A histidine, the only one in its sequence, sits in a loop at one end of the binding site on this DUF5615 domain-containing protein from Phnomibacter. From there the site runs along a helix and across to a strand. The binder is a 68-residue miniprotein with two helices.

Target: MTNSIAIVTDECVDYAITTTLRNAGFEVYAISEQNPAIKDKDVLAIAFAQQALLITEDKDFGELVIRLQLPNNGILLVKMMEAHSQIKAALVLQILQQYNTTLLKAFSVLDANKFRTRSTT

Starting binder: SRLETEIATLTAQIAALVSIFLNIAPEAGENPDDSPYAEDYRRALKAILATLNALQRRLDRVEEELRQ

Modelled complex:
């Protein structure tokens, strides 16, 4: 239970998030580093195969996964264009620390007005 | 040093406000738009985010000064 969850960050994700999470000890697979320009379904497949939480800033991708009930290990959608990159990363880090493995069974949204999470099972 | 003290202070203030931001909202699974206080929550969260951005910009400047 002390093990950190595995993370995949989508290509659109502010790199400050990736670096902040790695500095805190999370194992992060960044699509921008490994698989630039791959399609959304392939990003999802990578995250699912790694039993990882998918972090994305793409609203349409996140909602499509839920609507079509595509296999996933949880999604965190970040919609905070108005936040300084380091603040966005700090918020994401605390969400991971506070919610931990519950994120792997949820669709979660962080934006300027709220953080909410909803179980997908 | 004074700059190191200021960095520690700003870092602590940012950490505290990050925690407040995440915990002032309704519990997970609730729709905040259904609350009779939804506008008050929205305003508070926006004010907190604006403060966080300002504190981070100040922290960036102090860290840059320390590097000189």
């Amino acid at each position: 239970m002390t093990n950190s969850i595995a993370i995949v960050t989508d290509e659109c994700v502010d790199y400050a998030i990736t670096t902040t999470l790695r500095n805190a000890g999370f194992e992060v697979y960044a699509i921008s580093e490994q698989n630039p320009a791959i399609k959304d379904k392939d990003v999802l497949a990578i995250a699912f195969a790694q039993q990882a939480l998918l972090i994305t800033e793409d609203k349409d991708f996140g909602e499509l996964v839920i609507r079509l009930q595509l296999p996933n290990n949880g999604i965190l959608l970040v919609k905070m264009m108005e936040a300084h990159s380091q603040i966005k990363a700090a918020l994401v880090l605390q969400i991971l620390q506070q919610y931990n493995t519950t994120l792997l069974k949820a669709f979660s949204v962080l934006d300027a007005n709220k953080f909410r999470t909803r179980s997908t099972t | 040093s004074r700059l190191e003290t200021e960095i520690a202070t700003l870092t602590a203030q940012i950490a505290a406000l990050v925690s407040i931001f995440l915990n002032i909202a309704p519990e997970a699974g609730e729709n905040p738009d259904d609350s009779p206080y939804a506008e008050d929550y929205r305003r508070a969260l926006k004010a907190i985010l604006a403060t966080l951005n300002a504190l981070q910009r100040r922290l960036d400047r102090v860290e840059e000064e320390l590097r000189q």

Every structure and outcome here comes from computation, with no affinity ever measured. Each mutant edits the binder and is compared with the parent sequence, the best design up to that point.

## Val18 and Leu45

Is the target predicted to be bound less tightly after Val18 to Leu and Leu45 to Tyr?

Result: Yes, less tightly. Val18, in the first helix, rests on the target's Ala90, Leu91 and Gln94, and leucine loses Gln94. In the second helix, Tyr45 meets the target's Asn113 just as leucine did. Either larger side chain may fit poorly, and a new salt bridge from binder Asp33 to target Lys114 does not compensate.

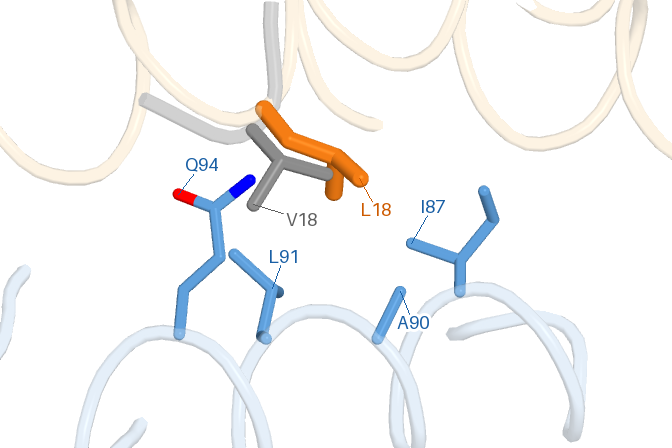
Val18 to Leu beside the target's Ile87, Ala90, Leu91 and Gln94, with the old side chain gray, the new one orange and target residues blue. The close-ups each come from a single predicted structure, whose polar contacts are dashed; a bond that most other predictions lack is treated as absent in the text.

## Leu49

How does Leu49 to Ser change predicted affinity?

Result: It probably lowers it sharply. From the second helix, Leu49 covers the target's Met80, Glu82, Ala83 and Ala112. With serine, the model cannot place the binder reliably. A small polar side chain likely leaves this partly greasy patch unfilled.

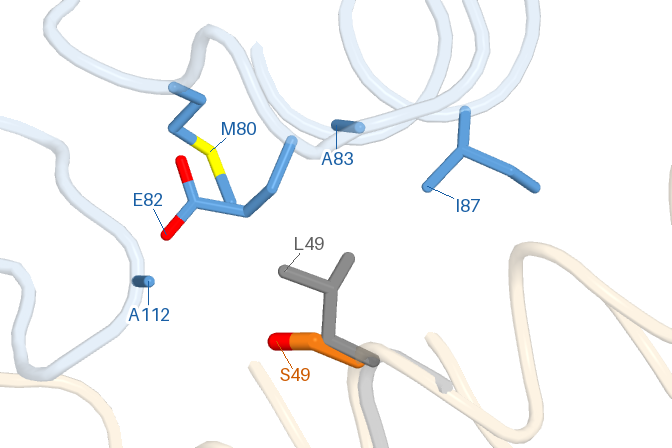
Leu49 to Ser, overlaid on the parent's pose, near the target's Met80, Glu82, Ala83 and Ala112.

## Arg42

Does Arg42 to Thr make the binder stickier in the model?

Result: No, far less sticky. Arg42, in the second helix, lies against the target's loop residue Asn113, and the mutant has no dependable docking position. Threonine may be too short to reach, and its branching suits helices less well.

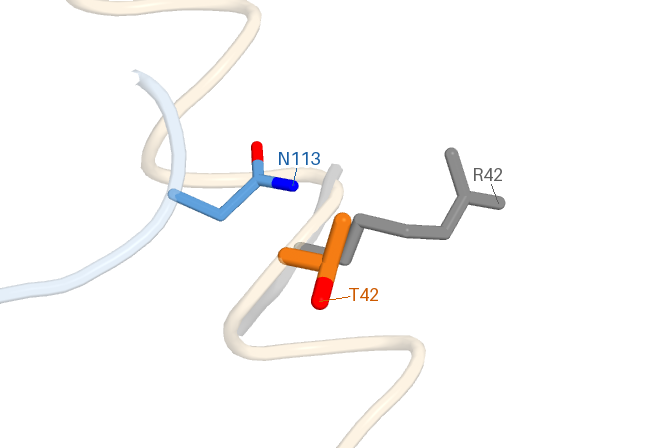
Arg42 to Thr beside the target's Asn113.

## Leu52

Is a looser hold on the target expected after Leu52 to Lys?

Result: Yes, much looser. Leu52, also in the second helix, presses against the target's Ile87. With lysine, no convincing complex emerges, plausibly because a charge now intrudes on a hydrophobic contact.

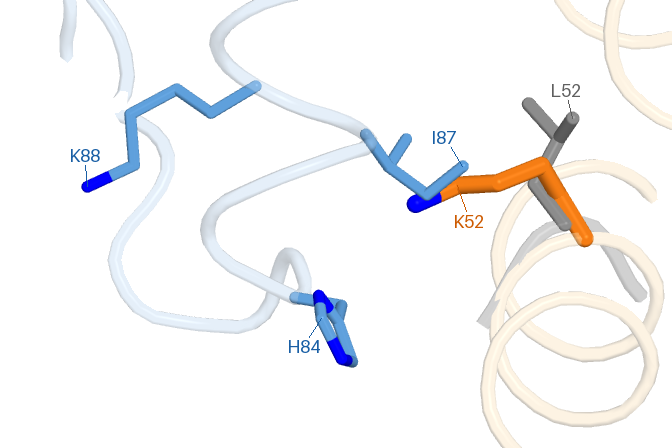
Leu52 to Lys, overlaid on the parent's pose, near the target's His84, Ile87 and Lys88.

## Leu22 and Leu45

What do Leu22 to Glu and Leu45 to Tyr do to predicted affinity?

Result: They probably lower it greatly. Leu22, in the first helix, nestles among the target's Leu91, Gln94, Ile95 and Phe115. Glutamate abandons these for Gln98, the binder shifts, and its Val18 loses contact. Tyr45 now hydrogen-bonds to the backbone of the target's Asp111 and Lys114. A charge in a hydrophobic pocket is the likely problem, though neither edit is tested alone.

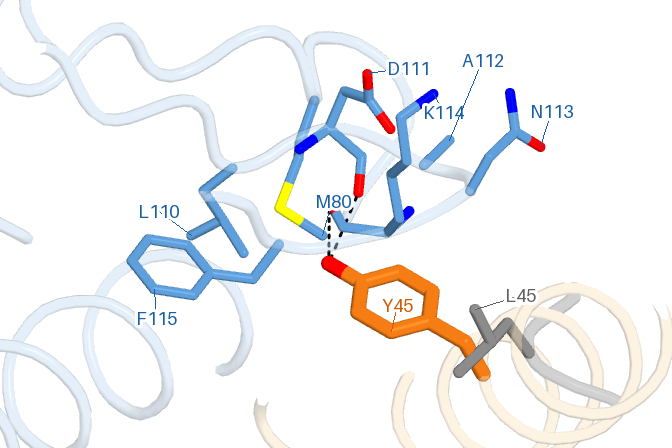
Leu45 to Tyr with the target's Met80 and Leu110 through Phe115.

## Tyr37 and Arg58

Do Tyr37 to Glu and Arg58 to Glu make the modelled binder stickier?

Result: Yes, stickier, and both edits enter the parent sequence. Neither second-helix position touches the target consistently, before or after. Elsewhere, binder Ser19 gains a hydrogen bond to target Gln94, while binder Asn23 loses its bond to target Gln98. Binder Ala25 settles against the target's Lys114 and pairs backbone to backbone with Phe115. The effect seems indirect, and the contacts cannot assign it to either edit.

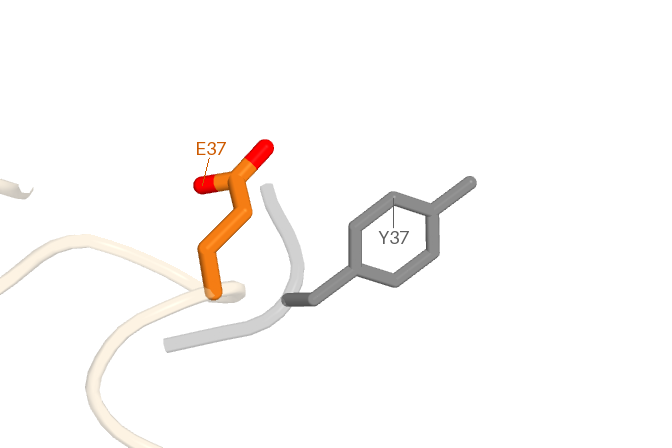
Tyr37 to Glu, with no target residue near enough to show.

## Pro26

Is the target predicted to be held less tightly after Pro26 to Ile?

Result: No, more tightly, so Ile26 joins the parent sequence. Proline, in the first helix, only grazes the target's Tyr99 and Phe115, whereas isoleucine sits firmly on both. It likely offers these rings more hydrophobic surface, and it restores the backbone NH that proline lacks. Binder Leu22 trades the target's Leu91 for Phe115, binder Val18 loses target Gln94, and binder Asn31 gains a backbone hydrogen bond with target Arg116.

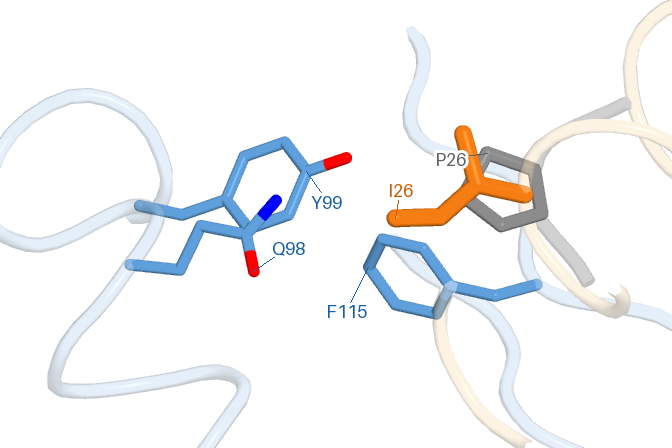
Pro26 to Ile beside the target's Gln98, Tyr99 and Phe115.

## Ala28

How does Ala28 to Asn change computed affinity?

Result: It probably leaves it about unchanged, and Ala28 stays. Late in the first helix, alanine touches the target's Lys114, while asparagine instead hydrogen-bonds to the backbone of Asn113. Binder Leu22 slips off target Phe115, so gains and losses may cancel.

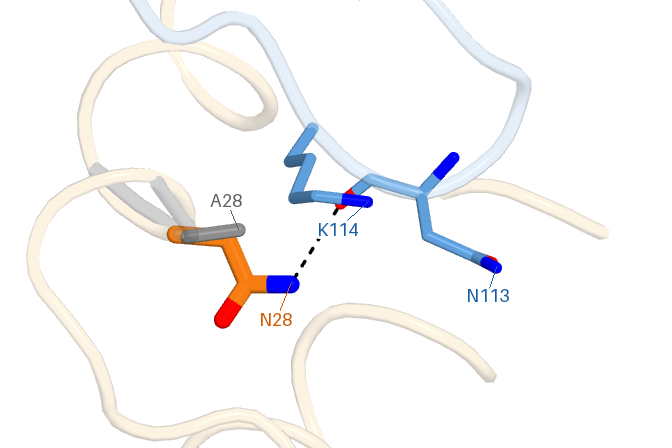
Ala28 to Asn beside the target's Asn113 and Lys114.

## Asp33

Does Asp33 to Tyr make for a stickier binder in the model?

Result: No, about equally sticky, so it is not kept. Asp33, in the loop between the helices, forms a salt bridge with the target's Arg116. Tyrosine leans on Lys114 instead, and binder Asn31 also lets go of Arg116. The salt bridge appears replaceable.

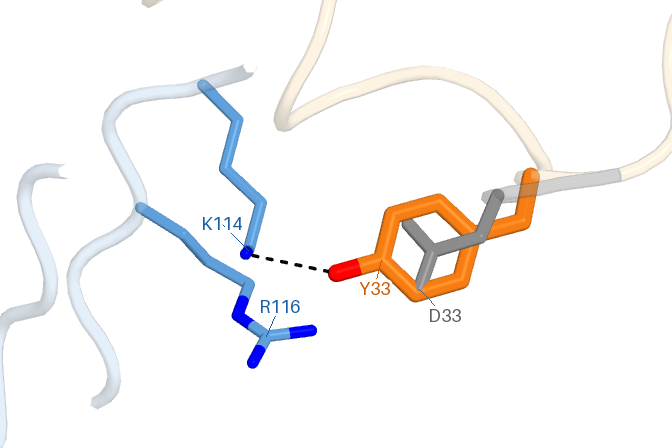
Asp33 to Tyr beside the target's Lys114 and Arg116.

## Leu49 and Gln56

Is weaker binding expected after Leu49 to Lys and Gln56 to Ala?

Result: Yes, far weaker. Lys49 leaves the target's Met80, Glu82 and Ala83 for Ala112. Further along the second helix, Ala56 keeps the target's His84 and Ile87 but loses Gln86. Binder Asn53 loses its bond to the backbone of target Glu82, and binder Gly29 and Asn31 release target Arg116. The earlier serine mutant makes the loss of Leu49 a suspect, but Ala56 may contribute.

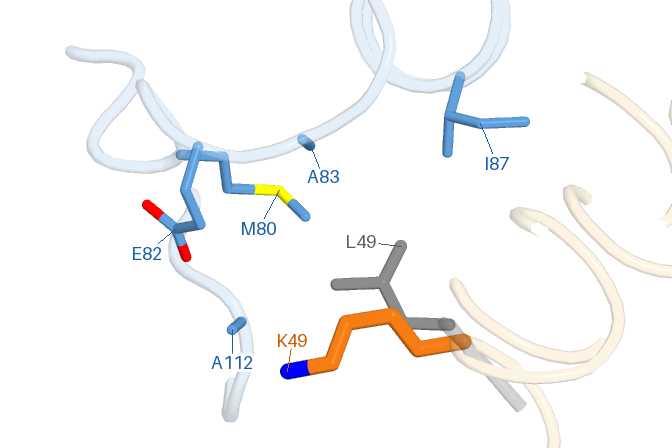
Leu49 to Lys near the target's Met80, Glu82, Ala83, Ile87 and Ala112.

## Ile26 and Asp33

How do Ile26 to Trp and Asp33 to Glu affect predicted affinity?

Result: They probably leave it much the same, and neither is kept. Tryptophan covers the target's Tyr99 and Phe115 as isoleucine does, suggesting room for bulk but no clear reward. Glu33 gives up the salt bridge to the target's Arg116 and only brushes Lys114.

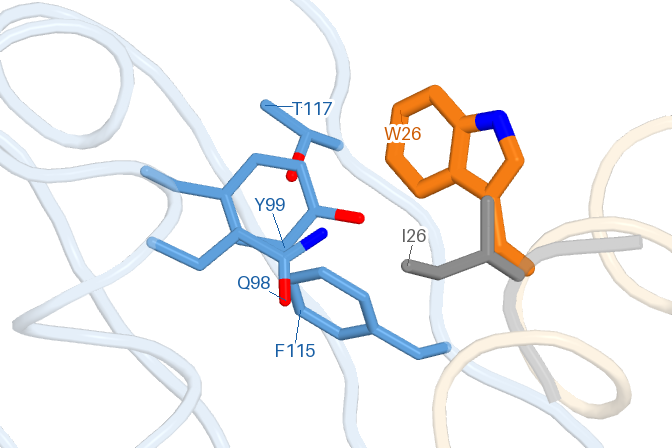
Ile26 to Trp beside the target's Gln98, Tyr99, Phe115 and Thr117.

## Asp60

Is the binder modelled as stickier after Asp60 to Glu?

Result: No, about as sticky, and Asp60 remains. Both acids hydrogen-bond to the target's His84 from late in the second helix, so the extra length seems to matter little.

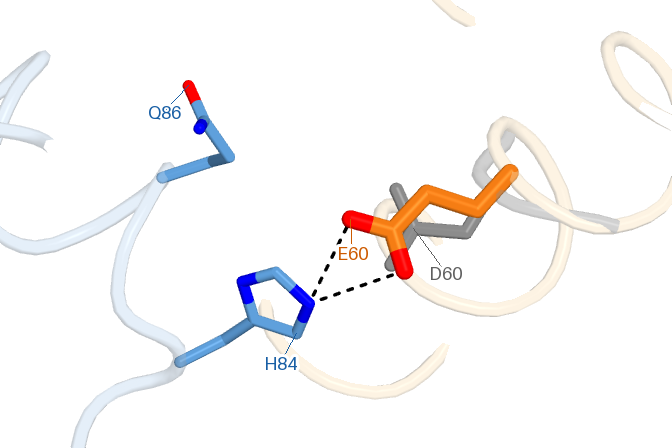
Asp60 to Glu beside the target's His84 and Gln86.

## Phe21 and Asp33

Is the predicted grip weaker after Phe21 to Tyr and Asp33 to Glu?

Result: No, about equal, and the parent sequence stands. In the first helix, Tyr21 keeps phenylalanine's contacts with the target's Met80 and Leu91 but loses Ala112. Glu33 here forms salt bridges with the target's Lys114 and Arg116. The retained ring probably preserves the main packing.

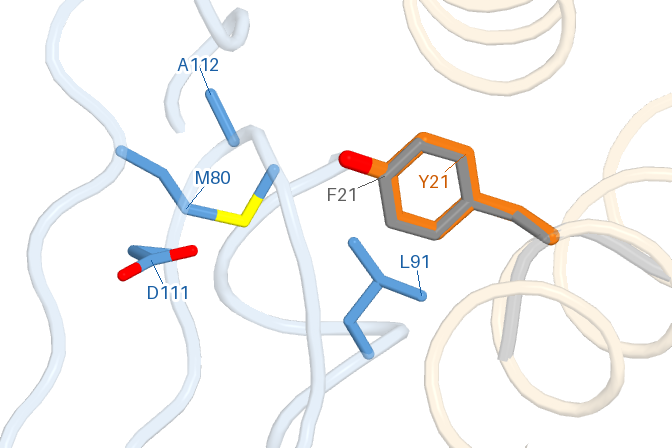
Phe21 to Tyr among the target's Met80, Leu91, Asp111 and Ala112.

## Leu49 and Gln56 again

How do Leu49 to Val and Gln56 to Ile change modelled affinity?

Result: They probably lower it. Ile56 retains glutamine's contacts with the target's His84, Gln86 and Ile87. Val49, however, loses the target's Met80, Glu82 and Ala83 and scarcely reaches Ile87. Binder Asn53 also loses its bonds to the backbone of target Glu82 and His84. The paired edits leave the cause open, but position 49 seems to need leucine's reach as well as its greasiness.

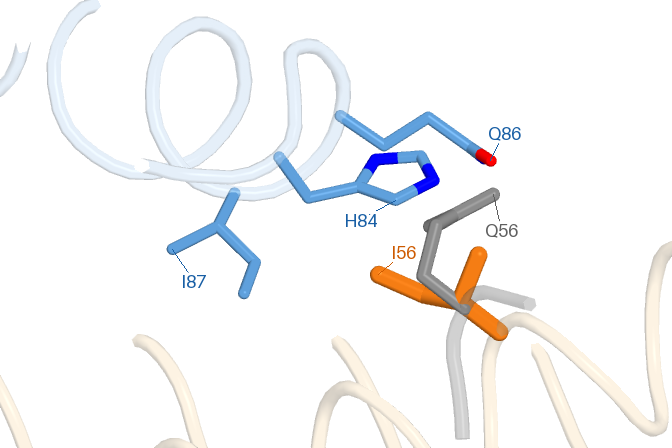
Gln56 to Ile beside the target's His84, Gln86 and Ile87.

## Asp33 again

Does Asp33 to Glu alone make the binder stickier in the model?

Result: No, about equally sticky, so Asp33 stays. Glutamate only skims the target's Lys114, and both the salt bridge and binder Asn31's bond to target Arg116 disappear. These loop contacts apparently add little.

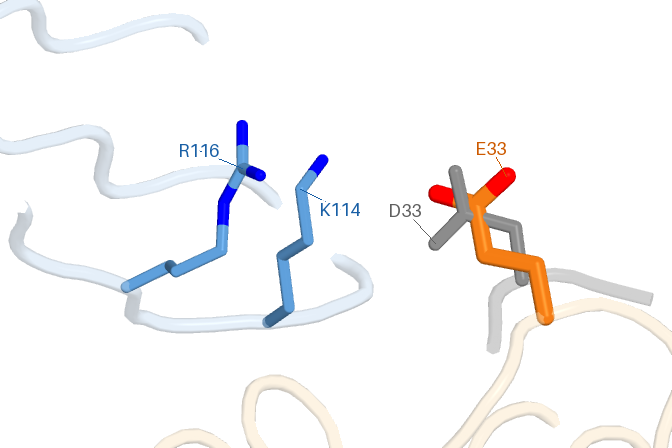
Asp33 to Glu beside the target's Lys114 and Arg116.

## Ser19

Is the target expected to be bound less tightly after Ser19 to Pro?

Result: No, about as tightly, and Ser19 is retained. Proline forfeits serine's hydrogen bond to the target's Gln94 and could strain the first helix. Binder Val18 regains that glutamine and binder Asn23 bonds to target Gln98 again, which may offset the loss.

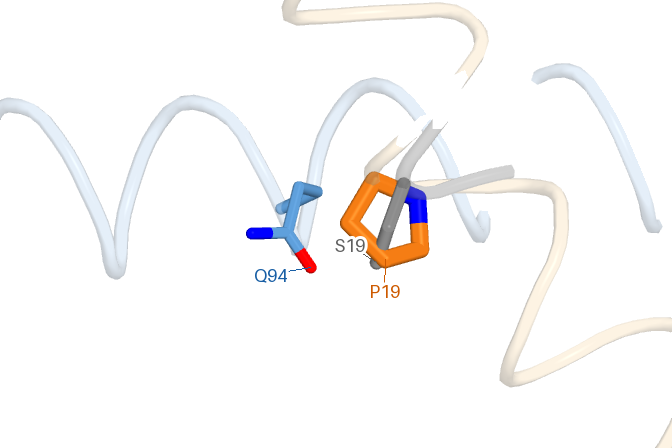
Ser19 to Pro beside the target's Gln94.

## What this target wants

The best design carries Pro26 to Ile, Tyr37 to Glu and Arg58 to Glu. It is predicted to bind far better than the starting binder, with a confidently modelled interface.

Final binder: SRLETEIATLTAQIAALVSIFLNIAIEAGENPDDSPEAEDYRRALKAILATLNALQRELDRVEEELRQ

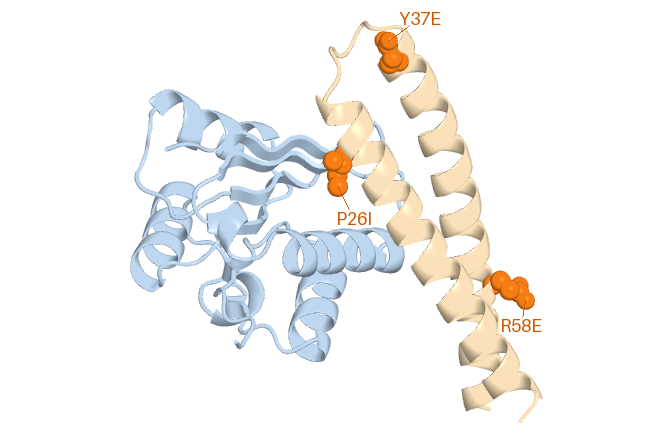
The final complex, with the target pale blue, the binder pale orange and the side chains changed from the start as orange spheres.

On the binder's first helix, the predictions favor hydrophobic side chains: Val18 on the target's Ala90 and Leu91, a ring at 21 against Met80 and Leu91, Leu22 beside Ile95 and Phe115, and a substantial residue such as Ile26 on Tyr99 and Phe115.

On the second helix, they favor Leu49 over the target's Met80 and Ala83, Leu52 on Ile87, and the long Arg42 against Asn113. Binder Asn53 bonds to the backbone of the target's histidine loop, and either acid at binder position 60 serves His84. Away from the interface, the binder's Glu37 and Glu58 are favored as a pair, while its positions 19, 28 and 33 tolerate the changes tried.

The predictions argue against shrinking the binder's Leu49 or swapping Arg42 for threonine, and against a charge at 52. On the evidence of paired edits only, they also discourage a charge at 22 or 49 and tyrosine at 45.